The target is an ATP-binding cassette domain-containing protein from Actinomycetes.

Target sequence: MTRGTAPLLAEISANIPAGFCTAVIGASGAGKSTLLRLLNRLAEPTTGRIMLDGVPLADMDVLALRRRVGLVAQTPVLLTGRVLEEVRVGRQGLSEAKVAELLGRVGLGPKFIARATGELSGGEVQRVCLARALAVEPETLLLDEPTSALDSASAEIIGALVNDFVREGGSVVLVSHDHGLIDSVAAQVLLLEDGRLVACARPGGIDTDSTFRSQSKPSAMSRSGCGLTR

Starting nanobody (VHH), numbered sequentially along the chain: EVQLVESGGGLVQPGGSLTLSCAASGFTFSAYGMAWYRQAPGKKRELVAGITYEGNTNYMDSVKGRFTISRDNAKNSVYLQMNSLRAEDTAVYYCAAIDFLGSLIAYWGQGTLVTVSS

The two are predicted to dock like this:
């Protein structure tokens, strides 16, 4: 039973396995950004519930959740006037050397540490905000179009970062329309259409009958199925 | 219903002072970072000052030493004390509630006008 006029997302049941990258695709307005906001409790579901490692998100402390599950929005906001201060927002004790290391992981040279945030390009803003999210050492990253302002070389750096993060035991939920990026990083792909999950498959193999192909390495989170597993 | 309501704007002479207030309701105030943004005529909206849920503060360079952001979680309020005001501080000032680490602005206020003129 719906609790309002028309829900932005309806009747989604999915499993997002720990230790993998899951891509979310679909047309503009399909509910992709809303899904990311639900996963970090910037929005609350009208019905149903969301589980992290078997614990309902509603039972968790929101601040602790957001340190564990970091969201980088498509148009992220800057909180400070300098890149050094921006990367430190969630972890004030970071050394300049550690900040430079984090900037390097997102493809920015150490000289960026002194840059004014007002001088940054859209792609540089995205990468600085990704470094800010990494500085808190999250377990999961939620990335909303992280390469939309980047050239192909810079987008490859972000793809490599996602692969490294997953290799180190992290989890990623990626909203992107960049098929090259998805093919290089995603273990599974969820297709959203009009607020509904209509397919769940490996990259390049989306099936519109909503069947889910099995993962090569299921995680501890696989106890809650996506409802689309075969 | 979420609301952020700014007050305390007005006309002031150069060198003067104002205190802006922002009263929040309809959400868990203590779980959000808070910020003041401003937009001068013909310019982009820009960050002025921010304060995390833990109370850590950050300022744009042009306002450091003149402006102080503070929050009172018991009153669900954030404040901007503005001293030594200059003509270039003339703008509409907006209160914003920010997701932890500044991933996005969850809520905006309506804005309050500050005019610095002799």
């Amino acid at each position: 039973m719906t609790r309002g006029t028309a829900p932005l997302l309806a009747e989604i049941s999915a499993n997002i396995p720990a230790g993998f990258c899951t891509a979310v695709i679909g047309a503009s307005g399909a509910g992709k950004s809303t899904l990311l906001r639900l996963l970090n409790r910037l929005a609350e579901p009208t019905t149903g519930r969301i589980m992290l490692d078997g614990v309902p998100l509603a039972d968790m402390d929101v601040l602790a959740l957001r340190r564990r599950v970091g969201l980088v929005a498509q148009t992220p906001v800057l909180l400070t006037g300098r890149v050094l201060e921006e990367v430190r927002v969630g972890r004030q004790g970071l050394s300049e050397a550690k900040v430079a290391e984090l900037l390097g992981r997102v493809g920015l040279g150490p000289k960026f540490i002194a840059r004014a945030t007002g001088e940054l390009s859209g792609g540089e803003v995205q990468r600085v905000c990704l470094a800010r999210a990494l500085a808190v050492e999250p377990e999961t990253l939620l990335l909303d179009e992280p390469t939309s302002a980047l050239d192909s070389a810079s987008a490859e750096i972000i793809g490599a970062l996602v692969n490294d993060f997953v290799r180190e035991g992290g989890s990623v939920v990626l909203v992107s329309h960049d098929h090259g990026l998805i093919d290089s990083v995603a273990a599974q792909v969820l297709l959203l259409e009009d607020g509904r999950l209509v397919a769940c498959a490996r990259p390049g193999g989306i099936d519109t009958d909503s069947t889910f192909r099995s993962q090569s390495k299921p995680s501890a989170m696989s106890r809650s199925g996506c409802g689309l597993t075969r | 219903e979420v609301q952020l309501v700014e007050s305390g704007g007005g006309l002031v002479q150069p060198g003067g002072s104002l205190t802006l207030s922002c009263a929040a309701s309809g959400f868990t105030f203590s779980a959000y970072g808070m910020a003041w943004y401003r937009q001068a005529p013909g310019k982009k909206r820009e960050l002025v000052a921010g304060i995390t849920y833990e109370g850590n503060t950050n300022y744009m360079d042009s306002v450091k030493g003149r402006f102080t952001i503070s929050r009172d979680n018991a009153k669900n309020s954030v404040y901007l004390q503005m001293n030594s005001l200059r003509a270039e501080d003339t703008a509409v000032y907006y209160c914003a509630a920010i997701d932890f680490l500044g991933s996005l602005i969850a809520y905006w206020g309506q804005g309050t006008l500050v005019t610095v003129s002799s």

All structures and binding effects described here come from computation, not from measurement.

## Design 1: S30P

The swap S30P in the binder's CDR1 leaves the modelled interface essentially unchanged. Serine only grazes target L63, and proline makes no lasting contact, so there seems to be little to lose here. The starting nanobody remains the template, the best design so far, on which the next swaps are made.

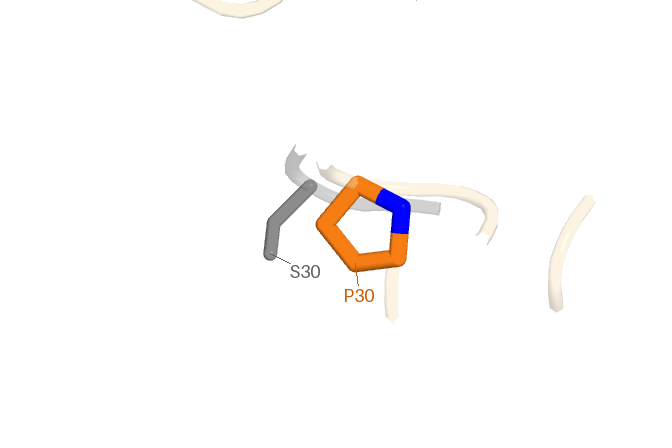
The S30P site, with the old side chain gray and the new one orange; target residues, blue in close-ups, are too distant to appear here. Dashes in these pictures mark polar contacts in a single prediction; a bond that most other predictions lack is treated as absent in the text.

## Design 2: Y32E and G102Y

With Y32E in CDR1 and G102Y in CDR3, the modelled interface deteriorates sharply. In the template, binder Y32 rests against target L42, and the backbone of G102 hydrogen-bonds to target R132. The variant has no reliable predicted placement, so its contacts cannot be read. A charge beside a leucine could be unfavorable, as could a large ring in place of glycine, but this design does not separate the two. Neither swap is kept.

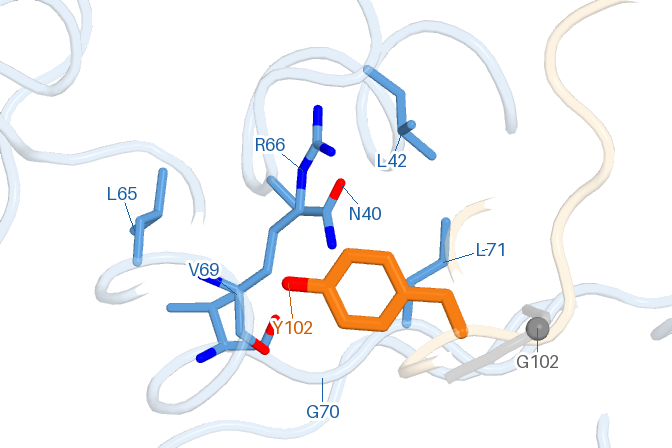
G102Y laid onto the template's pose, near target residues including N40, L42, R66 and L71.

## Design 3: S103G

S103G, in CDR3, improves the modelled interface. The serine lies against target L71 and hydrogen-bonds to its backbone. Glycine instead forms a backbone-to-backbone hydrogen bond with target V77, while binder L101 gains contact with target R67. Removing the side chain plausibly lets the loop settle where its main chain fits the target better. This design becomes the template.

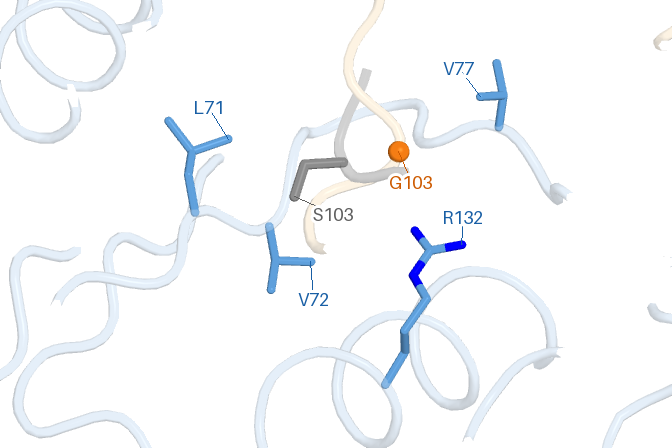
S103G with target L71, V72, V77 and R132.

## Design 4: S30R

After S30R, the modelled interface is about as good as before. Where serine only brushes target L63, arginine reaches target D61 and forms a salt bridge. Binder E54 also gains a salt bridge to target R67, and binder G102 a backbone hydrogen bond with target A73. The contacts do not explain why these additions bring no benefit, although exposed salt bridges often yield little because water already satisfies both charges. The template keeps S30.

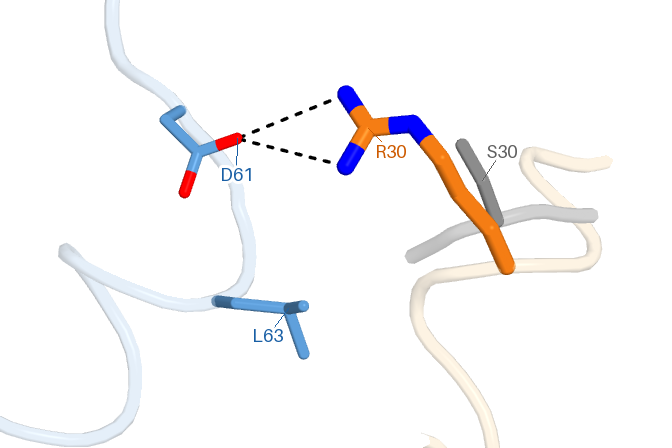
S30R beside target D61 and L63.

## Design 5: Y53S and F100G

Replacing two aromatic residues, through Y53S in CDR2 and F100G in CDR3, makes little overall difference to the modelled interface. Binder Y53 touches target L63 and hydrogen-bonds to R67, whereas serine holds no stable contact. Binder F100 sits against target L79 and V89, whereas glycine offers a backbone hydrogen bond to target R132.

Elsewhere, binder L104 trades target R37 for L71, binder A31 loses its hydrogen bond to target R66, and binder D99 leaves target L42. The even result is hard to explain from so many losses, and one swap may be offsetting the other. The template stays as it is.

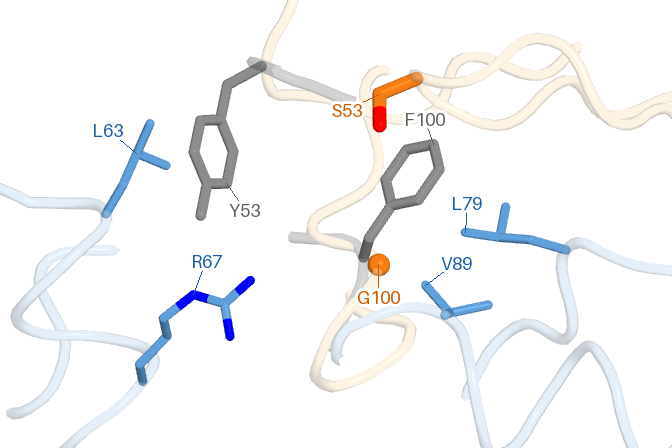
Y53S and F100G with target L63, R67, L79 and V89.

## Design 6: G103Q

The modelled interface deteriorates with G103Q. Glutamine keeps the backbone hydrogen bond that glycine makes with target V77 and adds contact with target R132, so no lost interaction accounts for the decline. Since glycine does better here than both serine and glutamine, a side chain may crowd the site or restrict the shape of the loop. G103 stays.

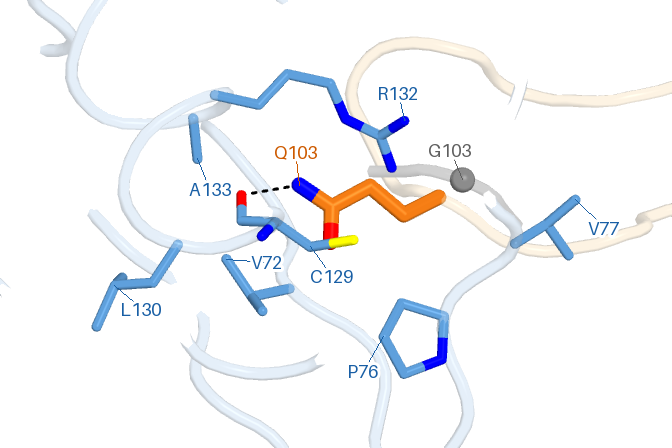
G103Q among target residues including P76, V77, C129 and R132.

## Design 7: G102D

G102D causes the modelled interface to deteriorate. The template's G102 hydrogen-bonds to target R132 through its backbone, while the aspartate variant cannot be placed on the target with confidence. An acid might seem a natural partner for that arginine, but the position may lack room for it or need a backbone shape that favors glycine. The swap is dropped.

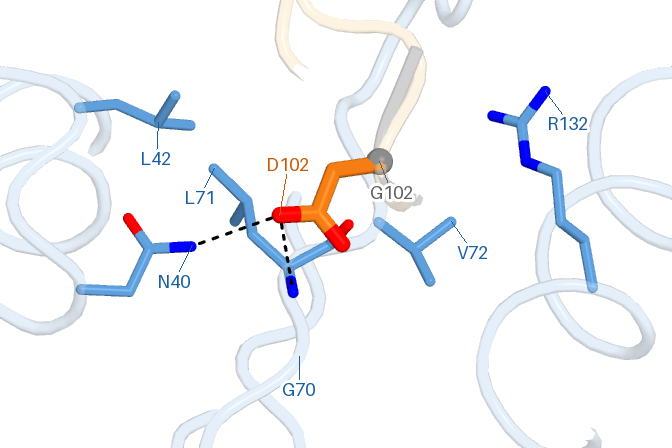
G102D near target residues including N40, L71, V72 and R132.

## Design 8: F100I and L104G

Together, the CDR3 swaps F100I and L104G improve the modelled interface. Isoleucine keeps the hydrophobic contacts that phenylalanine makes with target L79 and V89, and also lies against R132. At binder position 104, the leucine's contacts with target R37, L42 and A73 give way to a backbone hydrogen bond between glycine and target V77.

The binder shifts on the target. In its framework, Y37 now touches target V77 and hydrogen-bonds to the backbone of L78, and binder L47 meets target T80. Binder Y53 leaves target L63, and binder A31 and L101 lose their backbone hydrogen bonds to target R66 and R132, respectively. The gain cannot be assigned to either swap alone, and both enter the template.

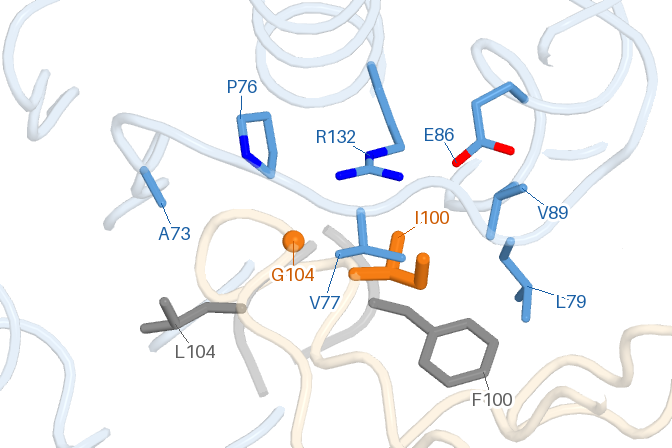
F100I and L104G with target residues including A73, V77, L79, V89 and R132.

## Design 9: N58G and G104L

When N58G in CDR2 is combined with G104L, the modelled interface improves. Binder N58 hydrogen-bonds to the backbone of target L79 and rests on T80, and glycine only skims those residues. The restored L104 exchanges glycine's hydrogen bond with target V77 for side-chain contact with target R37 and A73.

The pose moves again. Binder A31 recovers its hydrogen bond to target R66, binder Y53 replaces A31 against target L63, and the backbone of binder I100 bonds to target R132. Binder Y37 loses its contacts with target V77 and L78. Glycine at 104 is evidently not required for a good predicted fit, though the separate effects of these swaps are unknown. The template now carries G58, I100 and G103, with the original leucine at 104.

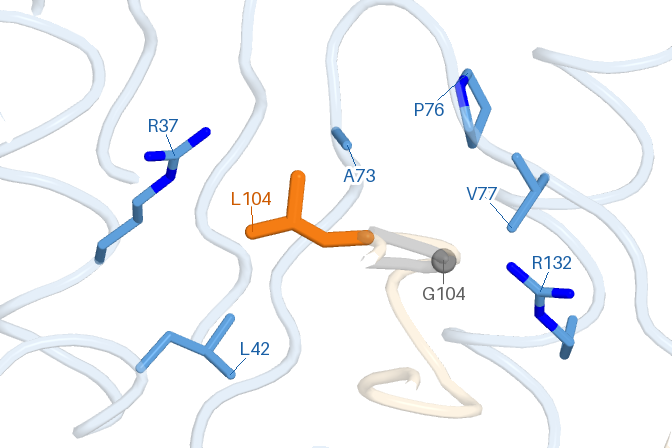
G104L with target residues including R37, L42, A73 and V77.

## Design 10: G102E

G102E brings a large deterioration in the modelled interface. In the template, the backbone of G102 pairs with that of target A73, whereas glutamate yields no trustworthy pose. With aspartate and glutamate each unfavorable as a single swap, a likely reading is that this close approach of two main chains leaves little space for a side chain, particularly a charged one. The template is unchanged.

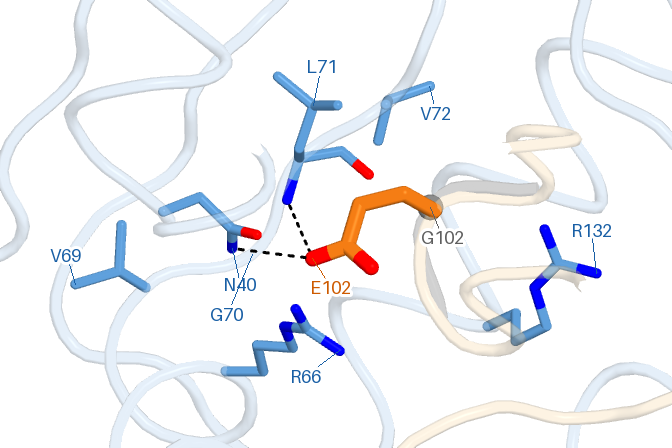
G102E near target residues including R66, G70, L71 and R132.

## Design 11: G102F and G103S

With G102F and G103S, the modelled interface deteriorates severely. The template's two glycines make backbone hydrogen bonds with target A73 and V77, respectively, and the variant's placement is too uncertain to say what replaces them. Serine at 103 is compatible with a defined pose in the starting nanobody, which casts more suspicion on the bulky F102, but both swaps may contribute. Both glycines are retained.

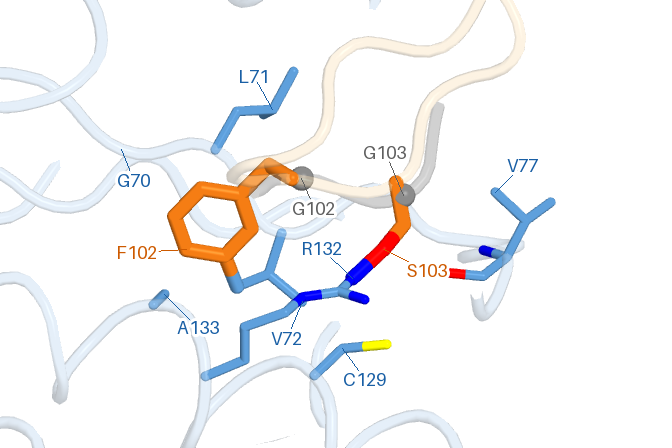
G102F and G103S with target residues including L71, V72, V77 and R132.

## Design 12: I98V

Shortening a CDR3 side chain by one carbon, I98V improves the modelled interface. Isoleucine touches target V77 and L79, while valine touches only L79. The contacts alone do not explain the gain. Valine may ease crowding near V77 while keeping a branched hydrophobic group against the leucine. V98 joins the template.

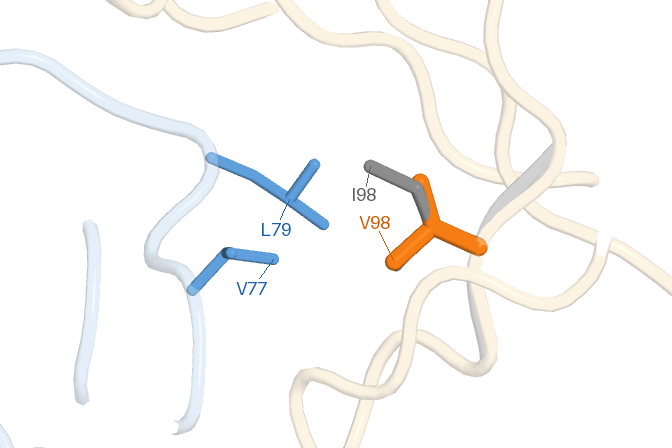
I98V beside target V77 and L79.

## Design 13: G102F and L104G

Pairing G102F with L104G makes the modelled interface deteriorate greatly. The template's G102 forms backbone hydrogen bonds with target L71 and A73. Phenylalanine instead lies against target L79, V89 and R132, with its backbone bonded to R132. It appears to take over the site of binder I100, which loses its contact with target V89 and its hydrogen bond to R132.

Meanwhile, glycine at 104 gives up the leucine's contacts with target R37 and A73 for a faint touch on A73, T75 and V77. L104G is part of an improvement in design 8, whereas every design replacing G102 does worse, so G102F is the likelier cause, though it is not isolated. Neither swap is carried forward.

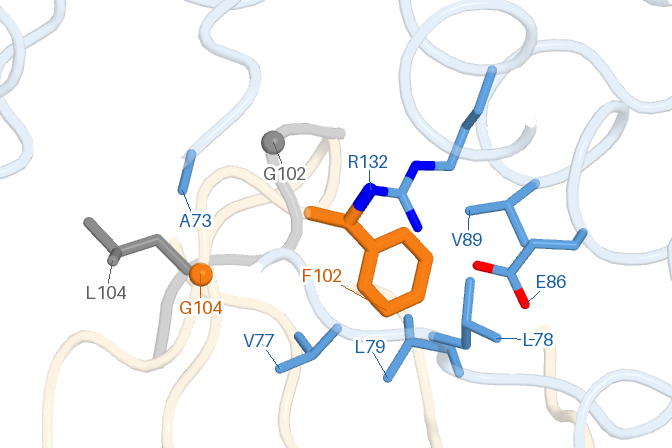
G102F and L104G with target residues including A73, V77, L79, V89 and R132.

## Design 14: L104M and I105F

The CDR3 swaps L104M and I105F lead to a steep deterioration of the modelled interface. Methionine keeps the leucine's contacts with target R37 and A73 and adds L71, and phenylalanine sits on target V77 as isoleucine does. Binder Y37 also gains a hydrogen bond to the backbone of target L78.

However, two backbone hydrogen bonds disappear, from binder L101 to target R132 and from binder G102 to target A73. The longer methionine, the bulkier phenylalanine or both may push the loop out of position. The template keeps L104 and I105.

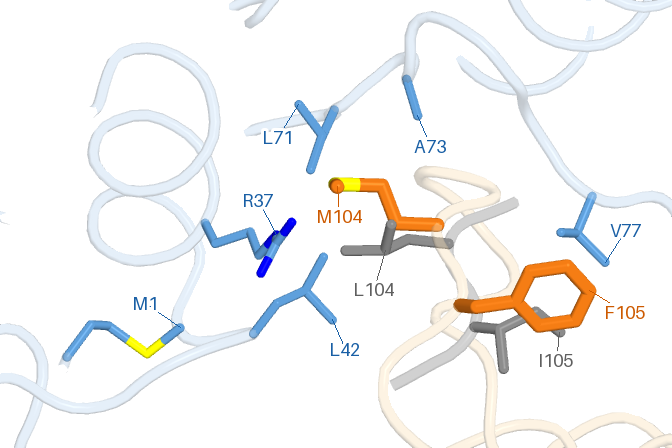
L104M and I105F with target residues including R37, L71, A73 and V77.

## The final design

The best design overall is design 12, which differs from the start by N58G, I98V, F100I and S103G. Its modelled interface is greatly improved over that of the starting nanobody and is predicted with confidence.

Final sequence: EVQLVESGGGLVQPGGSLTLSCAASGFTFSAYGMAWYRQAPGKKRELVAGITYEGNTGYMDSVKGRFTISRDNAKNSVYLQMNSLRAEDTAVYYCAAVDILGGLIAYWGQGTLVTVSS

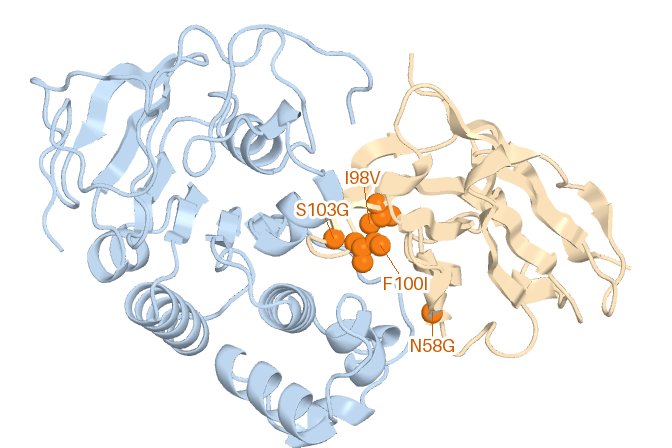
The whole final complex, with the target pale blue, the binder pale orange and the side chains that differ from the start as orange spheres.

## What this target wants from a binder

The predictions favor a CDR3 that brings its main chain close to the target. Binder G102 pairs with the backbone of target L71 and A73, binder G103 pairs with target V77, and the backbones of binder I100 and L101 hydrogen-bond to target R132. Glycine is the preferred residue among those tried at both 102 and 103.

Around these glycines, the models favor aliphatic side chains of moderate size: V98 on target L79, I100 on target L79 and V89, L101 on target R67 and V136, L104 on target R37 and A73, and I105 on target V77. Of these, only V98 is supported by a single swap. I100, like G58 in CDR2, arrives as part of a pair.

Beyond CDR3, binder Y32, L47 and Y53 cover target L42, L79 and L63, respectively, and binder E54, D61 and K64 form salt bridges with target R67, R82 and E85. None of these is tested on its own, and binder position 30 makes little predicted difference.

The predictions disfavor acidic or aromatic residues at 102, side chains at 103, and the combination of methionine at 104 with phenylalanine at 105. Preserving the loop's backbone hydrogen bonds appears to matter more for predicted binding than adding side-chain contacts.